Client: The site mixes oily and aromatic side chains with acidic ones, so a binder has to cover greasy surface without stranding polar groups. The target is a Cryobacterium protein containing an Activator of Hsp90 ATPase homologue 1/2-like C-terminal domain, and the binder is a nanobody, numbered sequentially along its chain.

Target sequence: MDVNSNLSPQRGRALGARSARSYTHGMERRQFSIEVAAPAAVVWSTMFDESTYRQWTSVFTPDSYFEGTWQPGTEIRFLGSSPEGAGSGMTGVFGVITDHRPYEFVAIEYQGQIVNDADDISSPEAQQLIGARESYTFVQNDGSTTVTIDVDTADNYDQILSELWPKGLAKLKELAEAAVARRQPDQP

Starting nanobody: QVQLQESGGGLVQAGGSLRLSCAASGTIPSNNVMGWYRQAPGKERELVASISSSGSTFYADSVKGRFTISRDNAKNTVYLQMNSLKPEDTAVYYCAVEIPIFSIAGIRLRYWGQGTQVTVSS

Here is the predicted structure of the unmutated complex.
């Protein structure tokens, strides 16, 4: 197994490659990227504004939303219900924002999961999640933005994430480019 | 790619028993929840029972004491033992696997089987 302690976006490597590995809490660091024909502010607002967040994340989970602010040091919750309501309660994950630089970077460290409206920090399933990191990097070049996602995952998630992240990012691209075509982005 | 293959459905008299099986193939993270849902004609699909990889179970009130869910982690297979069946248990039964995704982009991913008909005659 190769170990790579570099957790920042890769420099000089093939973009979108998932070759970098970090062994934190039995997890690997994975990277996904996409180029979006929109300014970083538009891509950022499309990703994190509630209405468009719901749209692009629906590739993963219907009815997903978040609760919390994006201020460093504060808690954030990512929530949703399964179709047909598995147990009828909300499921999700929660963590702490570790860095937030609008239009450039956001980072999260996960602290637990939510199962049927209850916080879970003690189950084997939750223990796998605690300490996992996720970050989003936005680099604008002219009128286009490259979005890079770095996420800690367990080894056996690779195939699933490799199928889903490109679809989620493609939806984000579609929404952001449509917003540019309509005029200005929905942000102050 | 996760694929689910169900078996064990059929026609049974009220009071009888059936055992459903569902094998999951493909790469499946060990941290998952397997379960059974059912959908009767004209009704919404409802959760019947679920079991986590660590063995935690849930049962709908309508089946408690009559149905037992179990799993074989080595075979990625979930079972539903259905005893004391009633006509109201008649439905298409669907196997599902839920996989948590540790990301702001998603919370849980669910894959469905094709369904197996269970018919309980009086």
């Amino acid at each position: 197994m190769d170990v790579n302690s570099n957790l920042s976006p890769q420099r000089g490597r093939a973009l979108g490659a998932r070759s970098a590995r970090s062994y934190t809490h039995g997890m690997e660091r994975r990277q996904f990227s996409i180029e979006v024909a929109a300014p970083a502010a538009v891509v950022w607002s499309t990703m994190f504004d509630e209405s468009t967040y719901r749209q692009w994340t629906s590739v993963f989970t219907p009815d997903s939303y978040f609760e919390g602010t994006w201020q460093p040091g504060t808690e954030i919750r990512f929530l949703g219900s399964s179709p047909e309501g598995a147990g009828s309660g909300m499921t999700g994950v929660f963590g702490v924002i570790t860095d937030h630089r609008p239009y450039e970077f956001v980072a999260i460290e996960y602290q637990g999961q939510i199962v049927n409206d209850a916080d879970d920090i003690s189950s084997p399933e939750a223990q796998q999640l605690i300490g996992a990191r996720e970050s989003y990097t936005f680099v604008q070049n002219d009128g286009s933005t490259t979005v890079t996602i770095d996420v800690d995952t367990a080894d056996n998630y690779d195939q699933i994430l490799s199928e889903l992240w490109p679809k989620g990012l493609a939806k984000l691209k579609e929404l952001a480019e449509a917003a540019v075509a309509r005029r200005q982005p929905d942000q102050p | 790619q996760v694929q689910l293959q169900e078996s064990g459905g059929g026609l049974v008299q009220a009071g009888g028993s059936l055992r459903l099986s569902c094998a999951a193939s493909g790469t499946i993270p060990s941290n998952n929840v397997m379960g059974w849902y059912r959908q009767a004609p004209g009704k919404e699909r409802e959760l019947v029972a679920s079991i986590s990889s660590s063995g935690s179970t849930f049962y709908a009130d309508s089946v408690k004491g009559r149905f037992t869910i179990s799993r074989d982690n080595a075979k990625n297979t979930v079972y539903l033992q259905m005893n004391s069946l009633k006509p109201e248990d008649t439905a298409v039964y669907y196997c599902a696997v839920e996989i948590p995704i540790f990301s702001i982009a998603g919370i849980r991913l669910r894959y469905w089987g094709q369904g197996t008909q269970v018919t309980v005659s009086s």

Consultant: All structures and binding changes here are computed, and none is confirmed by measurement. Each round is compared with the working design, the best so far.

Client: Is the E98Q variant, in the nanobody's CDR3 loop, a weaker or stronger partner?

Consultant: Weaker, the prediction says, so E98 stays. It has no consistent contact with the target, yet the neutral amide leaves the binding mode uncertain. The contacts don't explain why.

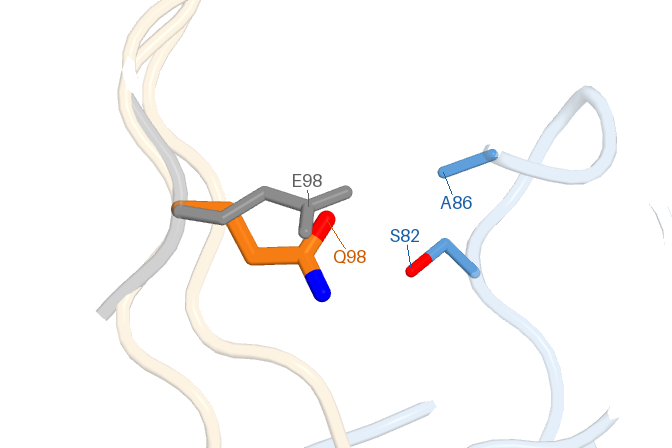
E98Q laid onto the earlier pose near target S82 and A86, with the old side chain gray, the new one orange and target residues blue. Only one of the repeated predictions is pictured each time, with dashes for its possible hydrogen bonds; the discussion ignores those that don't recur across predictions.

Client: I'm worried F102Y, also in CDR3, might wreck binding. Should I be?

Consultant: No, predicted binding is about the same. The ring still meets target L129, adds V93 and, with its new hydroxyl, hydrogen bonds to Q113. Binder S54 loses a backbone hydrogen bond to target E125, which may offset the gains. F102 stays.

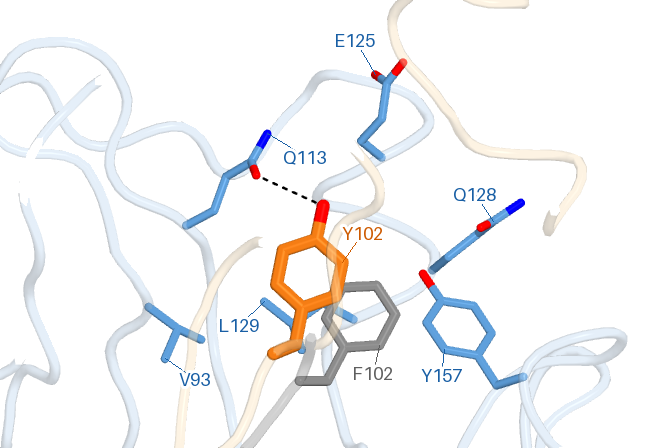
F102Y with target V93, Q113 and L129.

Client: Which better describes R108Y in CDR3, a stronger binder or a weaker one?

Consultant: Neither; it is modelled as roughly equivalent and isn't adopted. Both residues lie against target T91 and hydrogen bond to T61 through their backbone, which suggests the positive charge is dispensable here.

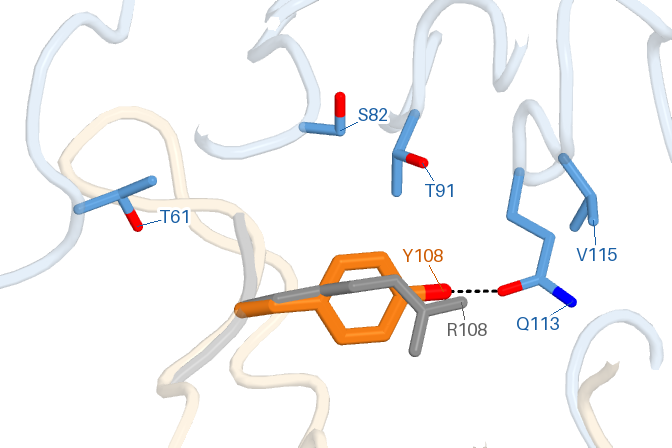
R108Y with target T61 and T91.

Client: Does I28N, in CDR1, undermine what the working design does well?

Consultant: Yes, predicted binding falls, so I28 stays. It only grazes target N156, but with asparagine the complex can't be placed reliably. Perhaps the hydrophobic side chain supports the loop's own shape.

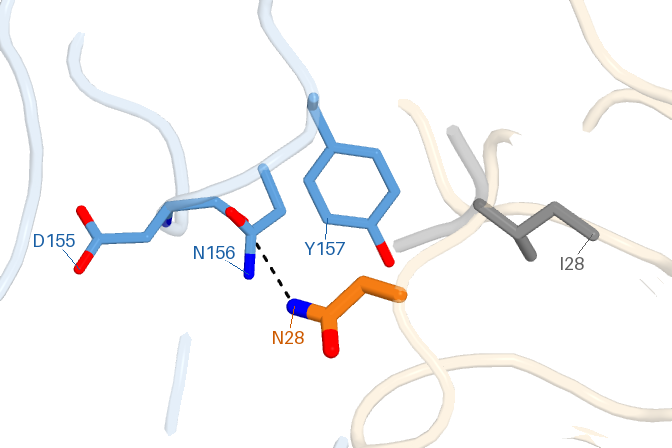
I28N with target D155, N156 and Y157.

Client: Does A105W in CDR3 make a weaker or stronger partner?

Consultant: Apparently neither, by prediction, so A105 stays. Alanine sits against the target's aromatic W56, F60 and W165. Tryptophan keeps those and adds T57 and L164, but binder I107 loses its backbone hydrogen bond to target T61. The extra coverage may cost some loop fit.

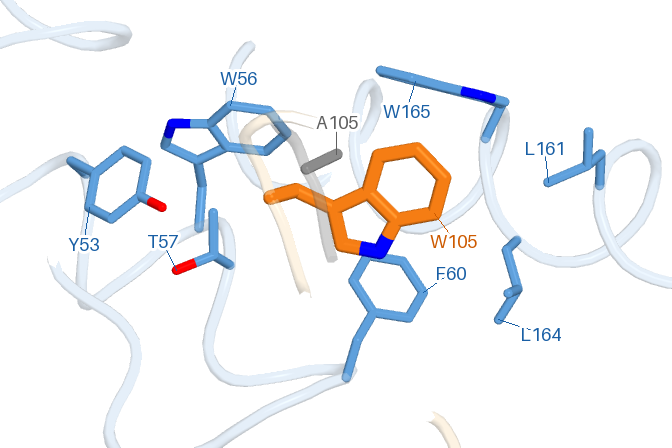
A105W with target W56, T57, F60, L164 and W165.

Client: Should I worry about T27N in CDR1?

Consultant: No, it is expected to leave binding about level. Threonine rests on target N156, whereas asparagine hydrogen bonds to Q159. That looks like an even trade between polar neighbours, and T27 stays.

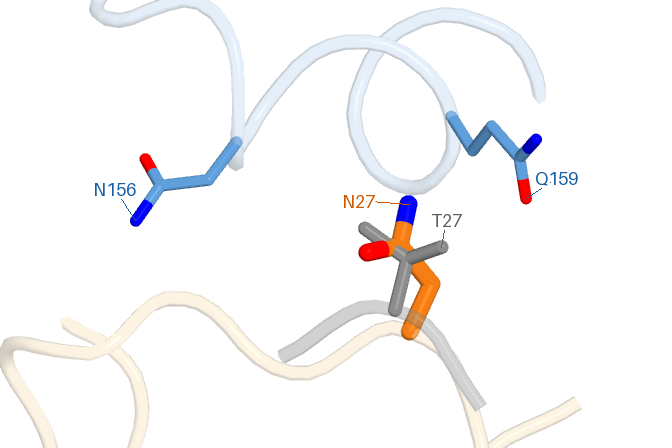
T27N with target N156 and Q159.

Client: Is Y111N, at the end of CDR3, better described as stronger or weaker?

Consultant: Weaker in the prediction, so Y111 stays. Tyrosine just brushes target I160, and asparagine has no lasting contact. Binder I107 also loses target F78 and its bond to T61, so the ring may help position the loop.

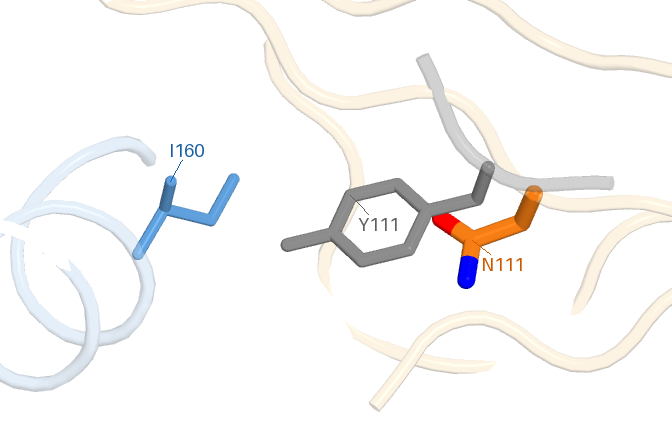
Y111N with target I160.

Client: Does A105Q undermine the working design?

Consultant: Yes, the predicted loss is large, and it is dropped. Alanine's seat against target W56, F60 and W165 gives way to an uncertain binding mode. Since the bigger tryptophan is tolerated, the likelier problem is a polar amide among those rings.

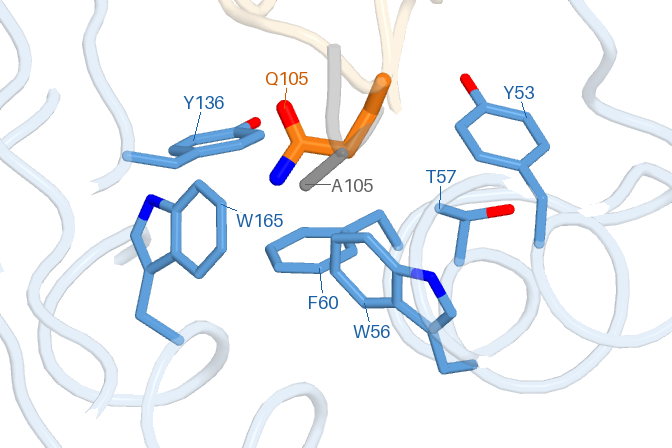
A105Q with target W56, F60 and W165.

Client: Do I101Y and S103A together, both in CDR3, make a weaker or stronger partner?

Consultant: Weaker, the modelling suggests, and neither is kept. I101 lightly contacts target F60, Y157, L161 and L164, while S103 hydrogen bonds to E134. The variant has no dependable placement. Added bulk or the missing serine hydroxyl could be responsible, but the pair doesn't separate them.

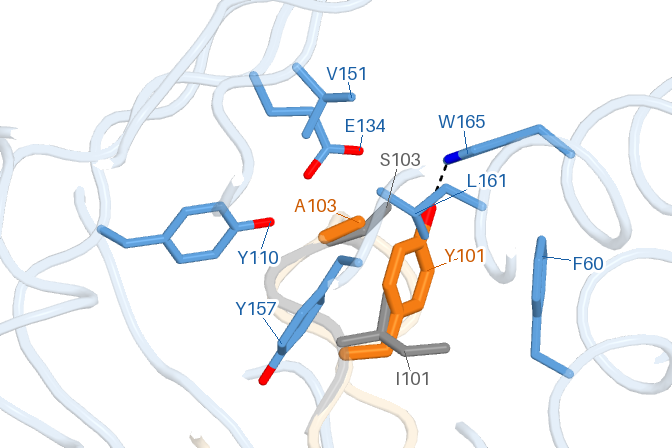
I101Y and S103A with target F60, E134, Y157 and L161.

Client: Might I104Y, in the middle of CDR3, wreck binding?

Consultant: It is predicted to worsen it, so it is dropped. I104 nestles among target F78, I108, E134 and Y136, with its backbone hydrogen bonded to Y53, Y110 and E134. Tyrosine leaves the docking unresolved, possibly because a rigid ring can't fit while those bonds hold.

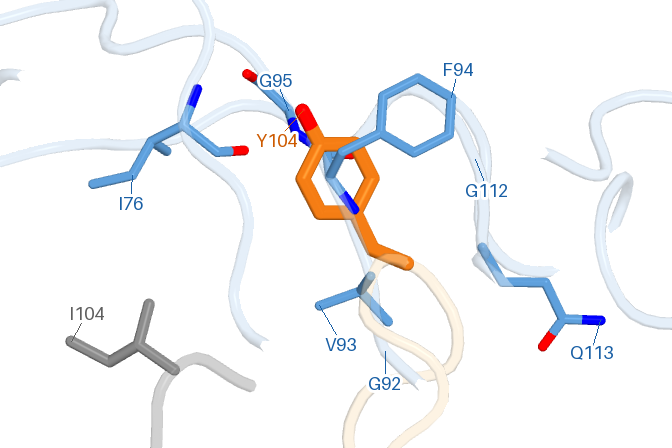
I104Y laid onto the earlier pose near target G92, V93, F94 and Q113.

Client: And is I104M stronger or weaker?

Consultant: Stronger by prediction, and it joins the working design. Methionine keeps those backbone bonds and the contacts with target F78, I108 and Y136, and its side chain also reaches F48, Y53 and W70. A flexible, unbranched chain can plausibly thread into an aromatic pocket that tyrosine cannot.

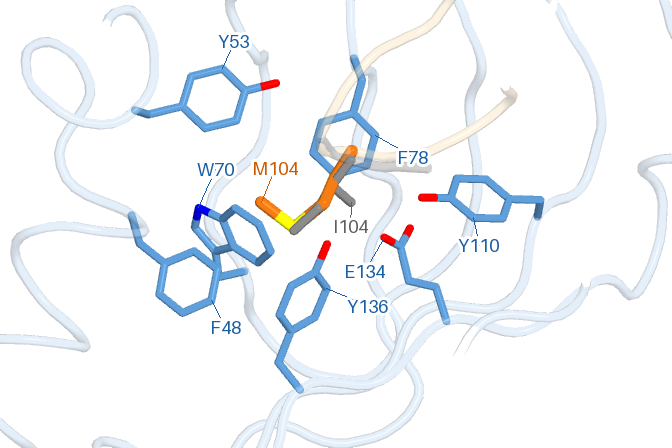
I104M with target F48, Y53, W70, F78 and Y136.

Client: Does P29I in CDR1 undermine the design that now carries M104?

Consultant: Yes, predicted binding drops sharply, so P29 stays. Proline lies against target N156, Y157 and I160, and with isoleucine no reliable arrangement emerges. Both are hydrophobic, so proline's compact shape or its restraint on the backbone probably matters.

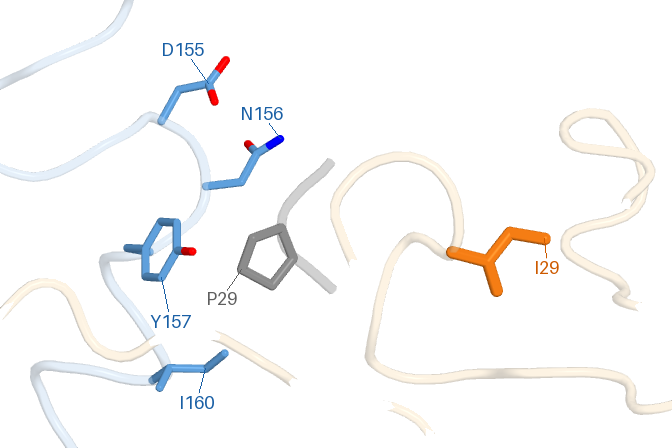
P29I laid onto the earlier pose near target N156, Y157 and I160.

Client: Is the P100A variant, in CDR3, a weaker or stronger partner?

Consultant: Weaker, as computed, so P100 stays. Its backbone hydrogen bonds to target Y157, which alanine merely skims. Binder I99 also loses Y157, and I107 loses T61. Proline may hold the loop in shape for these contacts.

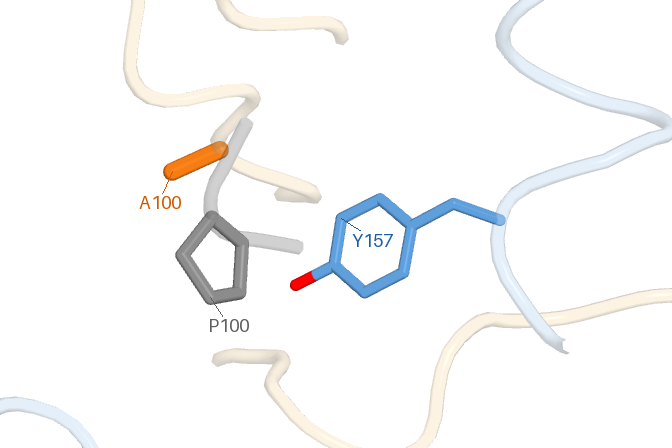
P100A with target Y157.

Client: I'm worried about L109K in CDR3. Should I be?

Consultant: No, it is predicted to enhance binding and is carried forward. Leucine contacts target F60 and L164. Lysine gives up F60, keeps L164 and hydrogen bonds to the backbone of V59. Its carbon chain seems to cover oily surface while its amine finds a polar partner.

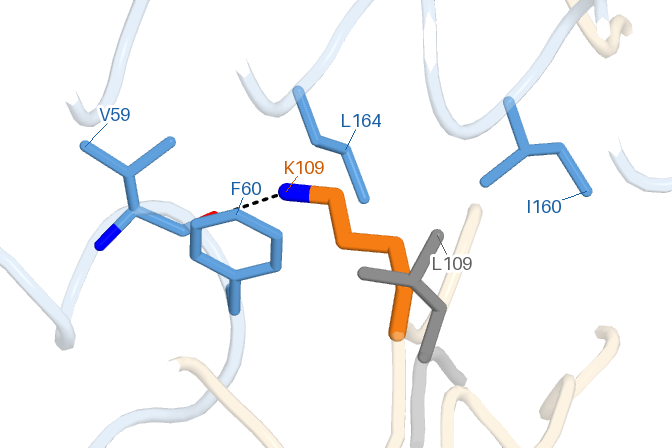
L109K with target V59, F60 and L164.

Client: Which describes S30L in CDR1 with F102I in CDR3, stronger or weaker?

Consultant: Stronger in the prediction, and both enter the working design. S30 has no regular contact, whereas leucine lies against target Q128. Position 102 leaves target Q113 and L129 for Y157. The nanobody also resettles: its I28, N31 and S53 gain hydrogen bonds to target N156, Q113 and E125, respectively, while P100 loses its bond to Y157. The new fit may explain the gain, but neither replacement can be credited alone.

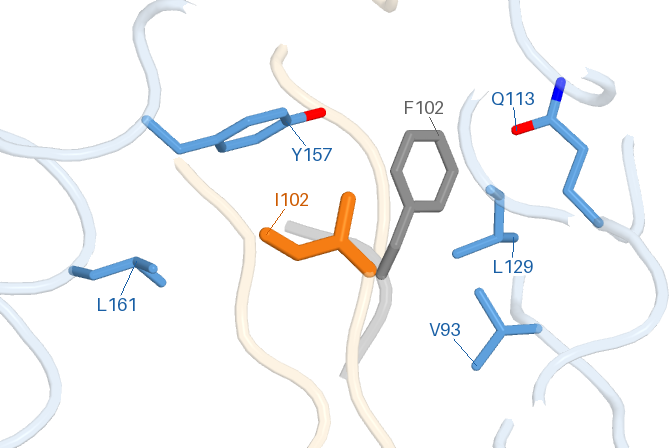
F102I with target Q113, L129 and Y157.

Client: Does A105Y undermine that design?

Consultant: Yes, by a large predicted margin, so A105 stays. Alanine still meets target W56, F60 and W165, while the tyrosine variant can't be positioned with confidence. Its hydroxyl may be unwelcome there, as glutamine's amide seems to be. Tryptophan's tolerance comes from an earlier design, so crowding is possible too.

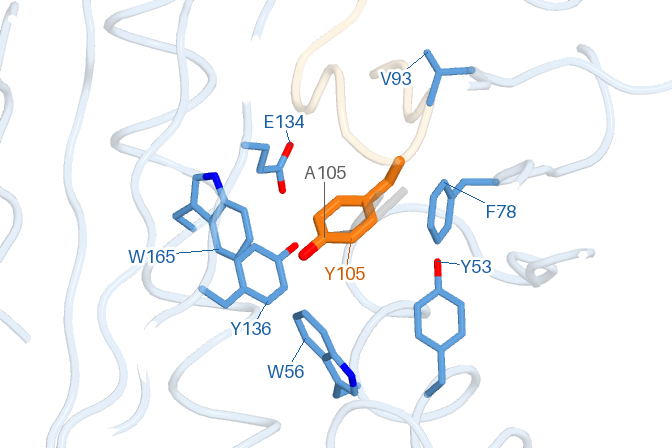
A105Y laid onto the earlier pose near target Y53, W56, F78 and W165.

Client: Do I101F and Y111W make a weaker or stronger partner?

Consultant: Much weaker, the prediction says, and both are dropped. I101 now lies on target L79, T91 and G92, and phenylalanine adds T61, G80 and V93. Tryptophan presses on target I160, which Y111 only brushes. But binder Q1 and N31 lose hydrogen bonds to target Q159 and Q113, and T27 loses N156. The bigger rings may dislodge that side of the nanobody, though neither can be singled out.

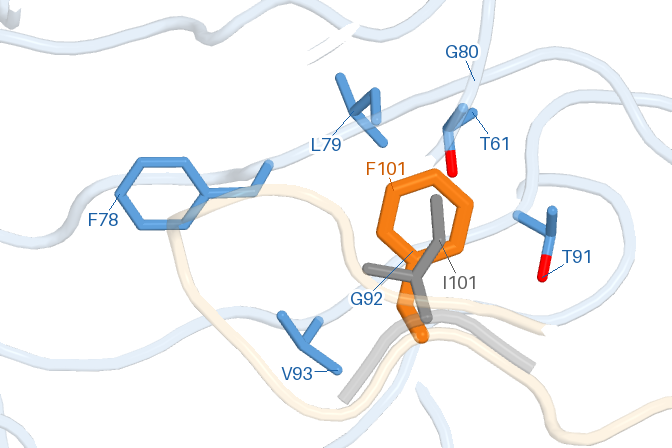
I101F with target T61, L79, G80, T91, G92 and V93.

Client: Should I worry about A105E with Y111M?

Consultant: Yes, binding is predicted to worsen greatly, and neither is kept. With no trustworthy placement, alanine's aromatic contacts and tyrosine's slight touch on target I160 have no clear successors. Burying a charge at 105 is probably costly, but losing the ring at 111 may contribute.

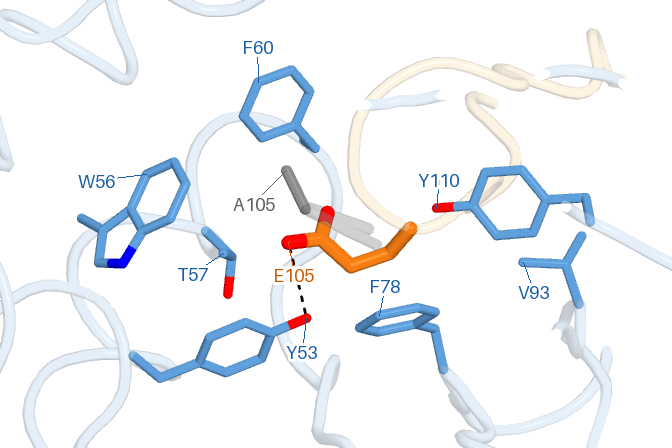
A105E with target Y53, W56, T57 and F60.

Client: Which design comes out best?

Consultant: The one carrying S30L, F102I, I104M and L109K. It is predicted to bind far better than the start, with a confidently modelled interface in which K109 now forms a salt bridge to target E163.

Final nanobody: QVQLQESGGGLVQAGGSLRLSCAASGTIPLNNVMGWYRQAPGKERELVASISSSGSTFYADSVKGRFTISRDNAKNTVYLQMNSLKPEDTAVYYCAVEIPIISMAGIRKRYWGQGTQVTVSS

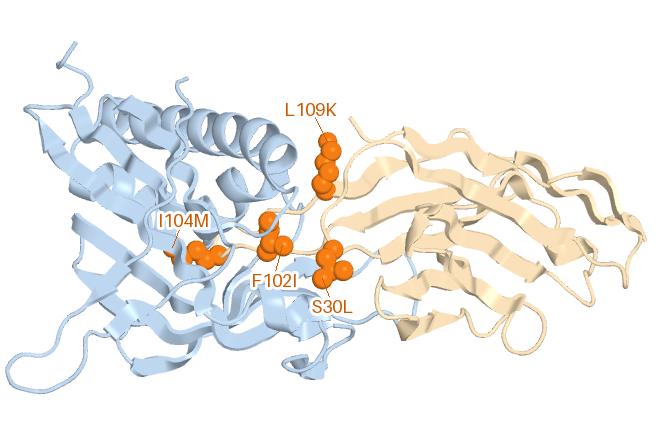
The final complex, with the target pale blue, the binder pale orange and the side chains that differ from the start as orange spheres.

Client: So what does this target want from a binder?

Consultant: The predictions favor a CDR3 anchored by flexible, hydrophobic methionine at 104, among target F78, I108 and Y136, with its backbone bonded to Y53 and Y110. Beside it, alanine at 105 suffices against target W56, F60 and W165. Lysine suits 109, where oily and polar surfaces meet. Binder P29 and I99 cover target Y157 and I160, while serines 53, 54 and 103 supply hydrogen bonds to target E125 and E134. Leucine at 30 and isoleucine at 102 are favored as a pair.

The predictions also favor keeping both prolines, 29 and 100, and keeping I28, E98 and Y111 despite their modest contacts. They argue against tyrosine at 104, against glutamine, tyrosine and probably glutamate at 105, and, less certainly, against aromatic rings at 101. Touching more of the target does not by itself improve predicted binding, especially when hydrogen bonds are lost elsewhere.